Editing a nanobody against the regulatory protein GemA

The target was the regulatory protein GemA from Thermodesulfobacteriota, possibly a single domain of it: MDRNAMLAKIHIGRKTMGWDEDAYRDVLRGRYGVDSAAKLKPADLADMCAYLAGQGVSFKPAAKAKEKARWYAIPDRTPHCQQKRYIAALWRALGWKASGLDTRCKKQFGVDKFLWLHDQDKLQILAKDLHNRCKKRGIDPTPC

The starting nanobody, numbered sequentially along the chain like the target: EVQLVESGGGLVQAGGSLRLSCVASGIISDDNVMAWYRQPPGNERDWVATIYGSRKVYADSVKGRFTVSRDNAKNTLYLQMNSLEPEDTATYYCWDSLRDIWGQGTLVTVSS

Structure prediction before any mutation:
């Protein structure tokens, strides 16, 4: 793996872990005896990347603008699309991953994909439950 | 820690009825989505019914035969199963959305 690529992963990991400058340098000193990632040998760079991955750091860049614009893409002609967009907005406002909405539909109604949920009564149960959860947290979701 | 305990399963002949209970060791309320699932022998867990406040929804295979209900004073979810068929044979589980927990299940066997 390219040295610059490993340094970029370490930068992502530092940001993800929320390490300030002092905490970051303490990790480098404690694990490798250096005060800068630029001084890490190739084996230490690989070890640092593995360490960060073991702490739960993902190294795939987030496509935030594209992801947010298509967080849960609901085409305009989808049955109940306005209600589904509202539900997705509530789910997002709760801070939950988009993939978790499919999991919830499976557990709650036995429907594998949220987009396949067309029963109005099931959609209303989901919307009311998420609305109440937002209210309890003081969250005011923005309709899209 | 809250637990869910299902009971009321057993052996019943086709055309018969059973009432399952799911007792929560903690408080349940109308704001809590709860559901019944069943797992036929050797098969995946299938959704049966969901309740939220006064709203109830059922799988197509049980509509008109099964009724889900809740008694919040007793912290108990019920499933009234009528006109039972051999295909209803399964271990029945309840699920609590508030705590994302399952009960250990109760076995229903419907003989032909």
């Amino acid at each position: 793996m390219d040295r610059n690529a490993m340094l970029a992963k370490i930068h992502i990991g530092r940001k993800t872990m929320g390490w300030d400058e002092d905490a970051y340098r303490d990790v480098l000193r404690g694990r490798y005896g250096v005060d800068s990632a630029a001084k890490l040998k190739p084996a230490d760079l690989a070890d640092m990347c593995a360490y960060l991955a073991g702490q739960g750091v993902s190294f795939k860049p987030a496509a935030k603008a594209k992801e947010k614009a298509r967080w849960y893409a609901i085409p305009d002609r989808t049955p109940h699309c306005q209600q589904k967009r509202y539900i997705a907005a509530l789910w997002r406002a709760l801070g939950w991953k988009a993939s978790g909405l499919d999991t919830r539909c499976k557990k709650q109604f036995g429907v594998d994909k949220f987009l396949w949920l067309h029963d109005q009564d099931k959609l209303q149960i989901l919307a009311k439950d998420l609305h109440n959860r937002c209210k309890k947290r003081g969250i005011d979701p923005t309709p899209c | 820690e809250v637990q869910l305990v299902e009971s009321g399963g057993g052996l019943v002949q086709a055309g018969g009825s059973l009432r399952l209970s799911c007792v929560a060791s903690g408080i349940i309320s109308d704001d809590n989505v709860m559901a019944w699932y069943r797992q036929p022998p050797g098969n995946e867990r299938d959704w049966v019914a969901t309740i939220y406040g006064s709203r109830k929804v059922y799988a197509d295979s049980v509509k008109g035969r099964f009724t889900v209900s809740r008694d919040n004073a007793k912290n108990t979810l019920y499933l009234q199963m009528n006109s039972l068929e051999p295909e209803d044979t399964a271990t029945y589980y309840c699920w609590d959305s508030l705590r994302d927990i399952w009960g250990q299940g109760t076995l229903v066997t419907v003989s032909s």

All structures and binding outcomes here were computed, and none has experimental support.

Trial 1. The R55L/D100H variant, set against the starting design, was a weaker predicted binder. The binder's R55, in CDR2, had formed a salt bridge with target D121, hydrogen-bonded to Q124 and rested against I125, although it lay near the like-charged K128. Binder D100, in CDR3, had paired with target K107. Leucine and a mostly neutral histidine cannot supply those charges, but the variant had no reliable pose, and neither edit could be blamed individually.

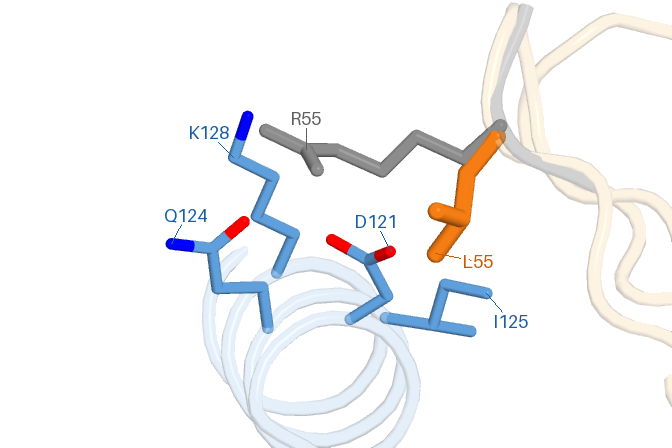
R55L overlaid on the earlier pose, with the old side chain in gray, the new one in orange, and target D121, Q124, I125 and K128 in blue. These views use one predicted model apiece and draw its polar contacts as dashes; only those that persist from model to model count as bonds in the text.

Trial 2. With S97D, the binder was predicted to bind worse. Its S97, in CDR3, had only grazed target R133. An aspartate beside an arginine looks reasonable, yet the model could not place this variant with confidence. The contacts did not explain the result.

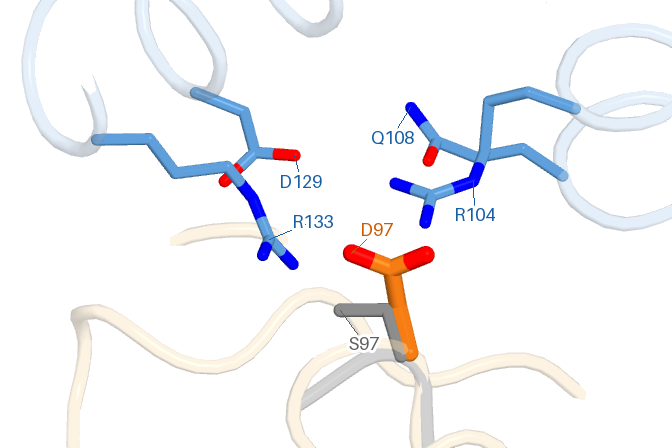
S97D on the earlier pose, with target R104, Q108, D129 and R133.

Trial 3. For Y52K/R55Y/D100E, the computed verdict was an impaired binder. The binder's Y52, in CDR2, had lain across target I125, K128 and D129 and hydrogen-bonded to N132. Lysine replaced that broad ring with a flexible, charged chain. Tyrosine at 55 removed the charge that had paired with target D121, while glutamate at 100 kept the acid facing K107 but lengthened it. No dependable pose emerged to separate these effects.

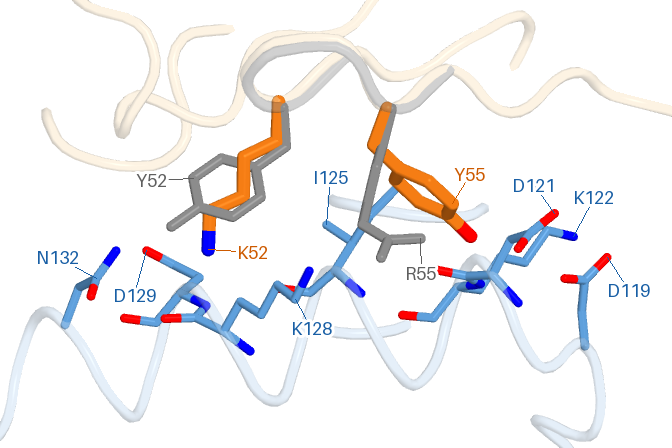
R55Y and Y52K on the earlier pose, near target D121, I125, K128, D129 and N132.

Trial 4. Y52N/R55D/S97T gave a weaker predicted binder than the running best, which was still the starting design. Asparagine at binder position 52 could still hydrogen-bond but offered much less surface to target I125 and K128. Aspartate at 55 reversed the charge beside target D121, and threonine added a methyl group at 97, near target R133. Lost packing and repulsion were both plausible, though the pose was too uncertain to confirm either.

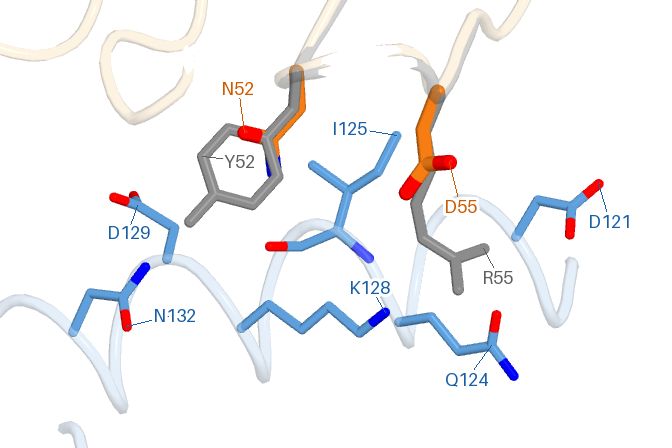
Y52N and R55D on the earlier pose, among target D121, Q124, I125, K128, D129 and N132.

Trial 5. As for Y52K alone, modelled binding ended up worse. No trustworthy pose came back, but this time the loss belonged to a single edit. The binder's tyrosine probably suited the site because its ring could cover target I125 and the hydrocarbon stem of K128. Lysine might have reached target D129, but it lacked that flat surface and brought a positive charge close to K128.

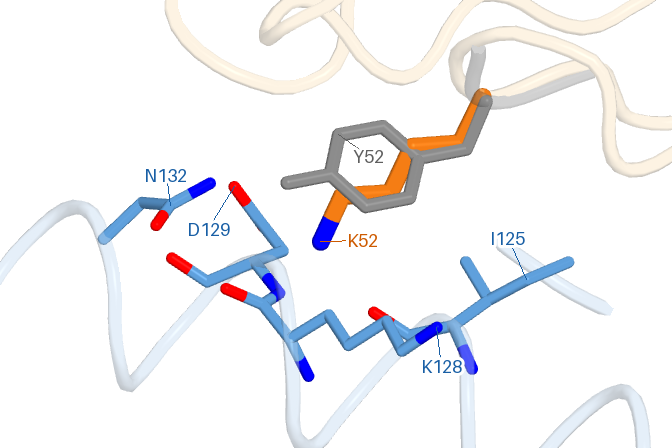
Y52K on the earlier pose, beside target I125, K128, D129 and N132.

Trial 6. The prediction for A35L/Y52H was an impaired binder. Binder A35, in CDR1, had made only glancing contact with target K107 and Q108. Leucine may have been too bulky there, or the smaller, more polar histidine may have covered target I125 less well than Y52 did. Without a settled pose, the question stayed open.

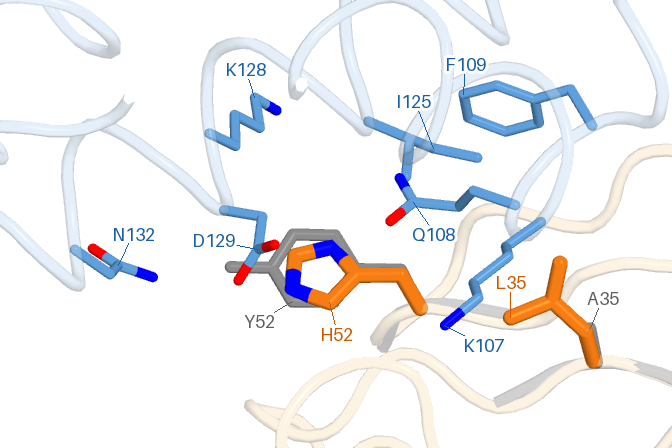
Y52H and A35L on the earlier pose, with target K107, Q108, I125, K128, D129 and N132.

Trial 7. Set against the running best, Y52K/R55K was expected to bind more weakly. Lysine at binder position 55 preserved the charge that had paired with target D121, but the variant could not be placed reliably. Y52K had already lost on its own, so this said little about K55, except that it did not rescue the design.

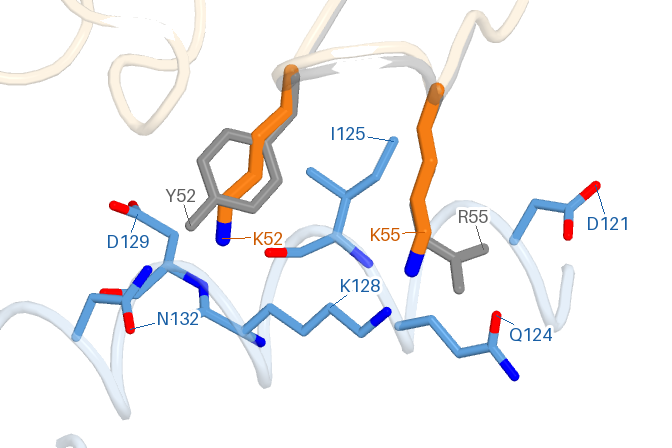
Y52K and R55K on the earlier pose, near target D121, Q124, I125, K128, D129 and N132.

Trial 8. With V33F/R55I/S97T, predicted binding came out worse. The binder's V33, in CDR1, had sat against target Q108 and D129, and phenylalanine put a large nonpolar ring into that polar spot. Isoleucine at 55 gave up the polar contacts with target D121 and Q124, and threonine slightly enlarged the side chain near R133. Crowding at 33 was one possible cause, but no clear pose supported it.

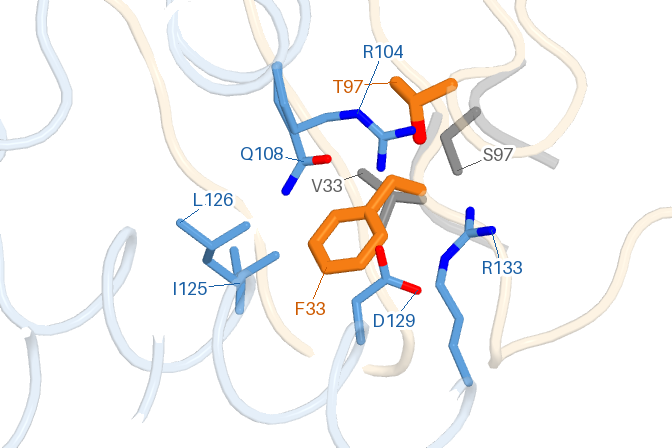
V33F and S97T on the earlier pose, with target R104, Q108, I125, D129 and R133.

Trial 9. V33W/T50G/Y52W was also modelled as an impaired binder, with no convincing pose. Binder T50, in CDR2, had hydrogen-bonded to the backbone of target Q108 and leaned on F109, and glycine left no side chain for either job. The tryptophans added bulk at 33, beside target Q108, and at 52, over I125. A cavity, overcrowding or both could have been responsible.

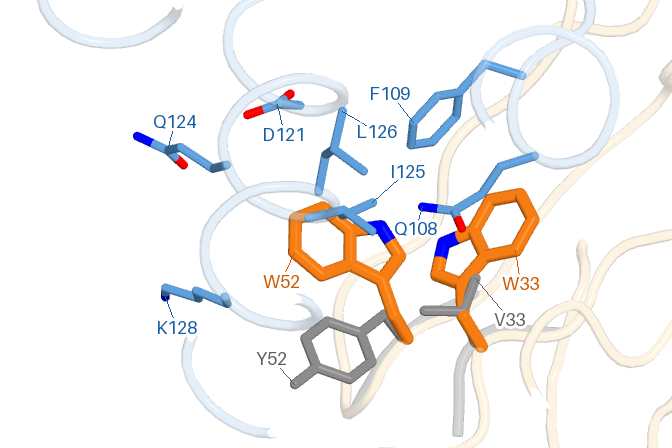
Y52W and V33W on the earlier pose, near target Q108, F109, Q124, I125 and K128.

Trial 10. The L98I/D100Y variant was a weaker predicted binder than the running best. Binder L98, in CDR3, had just brushed target R133, and isoleucine mainly changed its branching. Tyrosine at 100 removed the acid that had paired with target K107. That seemed the likelier cost, although the edits came together and the pose was unresolved.

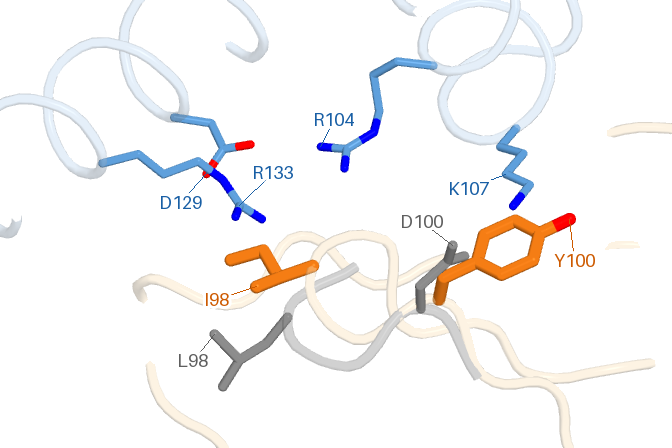
D100Y and L98I on the earlier pose, with target R104, K107, D129 and R133.

Trial 11. As for V57I, the binder was computed to bind worse. Its V57, in CDR2, had nestled among target F109, D121, K122 and I125. Isoleucine is just one carbon larger, yet the variant had no well-supported pose. The valine may already have filled the available space.

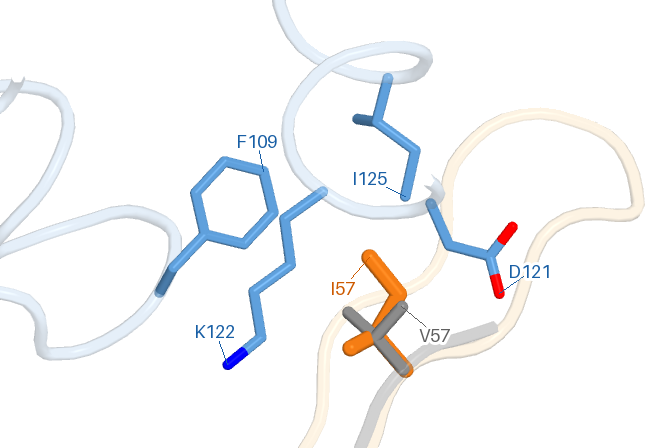
V57I on the earlier pose, among target F109, D121, K122 and I125.

Trial 12. For V33T, the predicted verdict was an improved binder. Binder V33 had offered only nonpolar surface to target Q108 and D129. Threonine, with nearly the same shape, kept the contact with Q108 and hydrogen-bonded to D129. Giving that carboxylate a partner without adding bulk probably explained the gain, and it fitted the losses of variants with large rings at 33. Binder R55 also came to rest against target K128. V33T was carried forward.

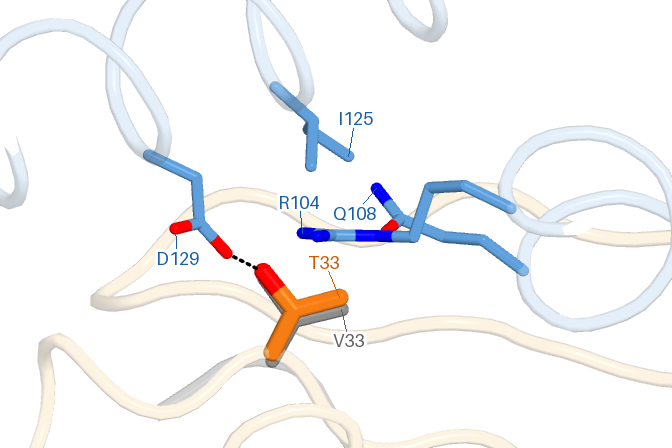
V33T with target R104, Q108, I125 and D129.

Trial 13. A35V/R55L, set against the new running best, was a stronger predicted binder. In that running best, binder R55 no longer bridged to target D121 and simply lay against I125 and the like-charged K128. Leucine kept that packing, extended it to target Q124 and removed the likely repulsion. Binder A35 had skimmed target Q108, and valine lightly touched K107 too. Elsewhere, binder T50 gained contact with target I125, Y37 lost its hydrogen bond to the backbone of target G110, and D100 stopped packing against target K107. Neither edit was isolated, and R55L had been part of the loss in trial 1, so its value may have depended on the accompanying residues. Both edits were kept.

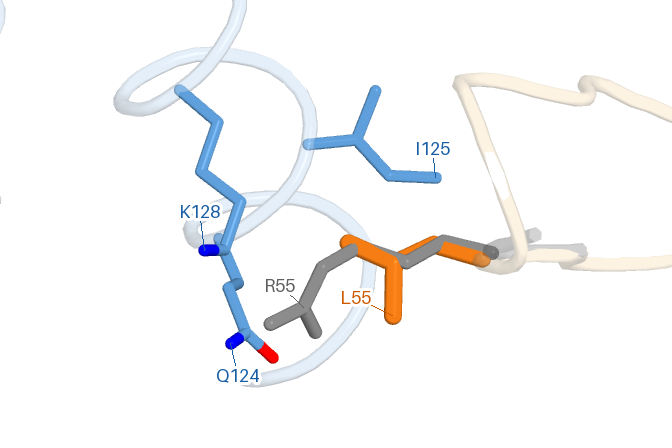
R55L with target Q124, I125 and K128.

Trial 14. With Y52T/W95F/D100Y, predicted binding ended up far worse. Threonine removed the binder's ring from target I125, K128 and D129. Phenylalanine shrank binder W95, in CDR3, which had pressed against target K107 and Q108, and tyrosine at 100 could not keep the salt bridge to K107. No credible pose remained. Weakening several anchors together plausibly accounted for the size of the drop.

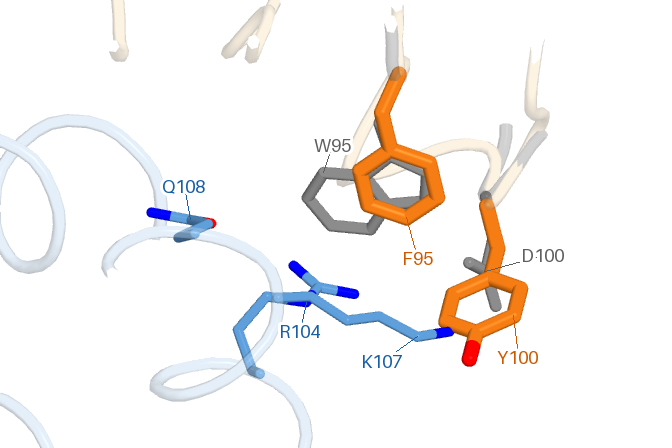
D100Y and W95F on the earlier pose, near target R104, K107 and Q108.

Trial 15. The computed verdict on S97D/D100E/I101V was an improved binder. By now, binder S97 was hydrogen-bonding to target R133. Aspartate formed salt bridges with target R104 and R133, backbone hydrogen bonds with both, and a hydrogen bond to Q108. It also packed against R104 and Q108, though it lay near the target's like-charged D129. The longer glutamate at binder position 100 moved that salt bridge from target K107 to R104. Position 101 had no lasting target contact before or after, and binder W95 lost touch with target Q108. Pairing acids with the arginines probably drove the gain. However, S97D alone had lost in trial 2, so the benefit seemed to need the earlier or accompanying edits. All three were kept.

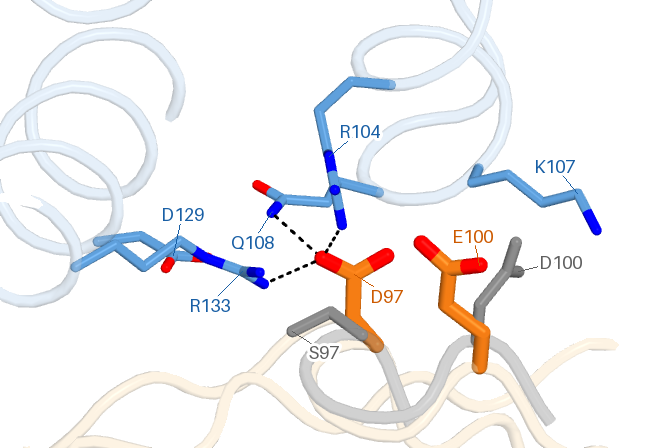
S97D and D100E with target R104, K107, Q108, D129 and R133.

The best design overall was V33T/A35V/R55L/S97D/D100E/I101V. It was predicted to bind far better than the start, with moderate confidence in its interface.

Its sequence: EVQLVESGGGLVQAGGSLRLSCVASGIISDDNTMVWYRQPPGNERDWVATIYGSLKVYADSVKGRFTVSRDNAKNTLYLQMNSLEPEDTATYYCWDDLREVWGQGTLVTVSS

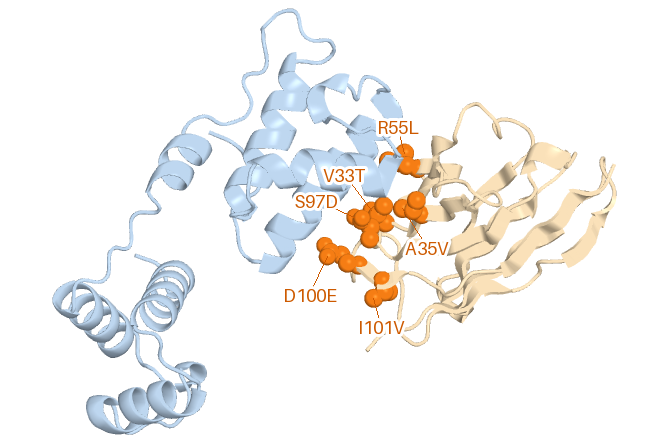
The final complex, with the target in pale blue, the binder in pale orange and the side chains that differ from the start as orange spheres.

Against this target, the predictions favored a snug, largely nonpolar CDR2 surface around target I125. That meant tyrosine at binder position 52, valine at 57 and, in the final setting, leucine at 55. They favored a small hydrogen-bonding side chain at 33 facing target D129, and acids at 97 and 100 to meet the target's R104 and R133, though these acids helped only in combination. Binder Y37, W47 and T50 hydrogen-bonded to the target backbone from K106 to Q108, and W95 rested on target K107, so these looked worth preserving, although none was tested alone.

The clearest things to avoid were lysine at 52 and even slight extra bulk at 57. On weaker evidence from combined edits, the predictions also disfavored other replacements for Y52, large rings at 33 and losing the acid at 100.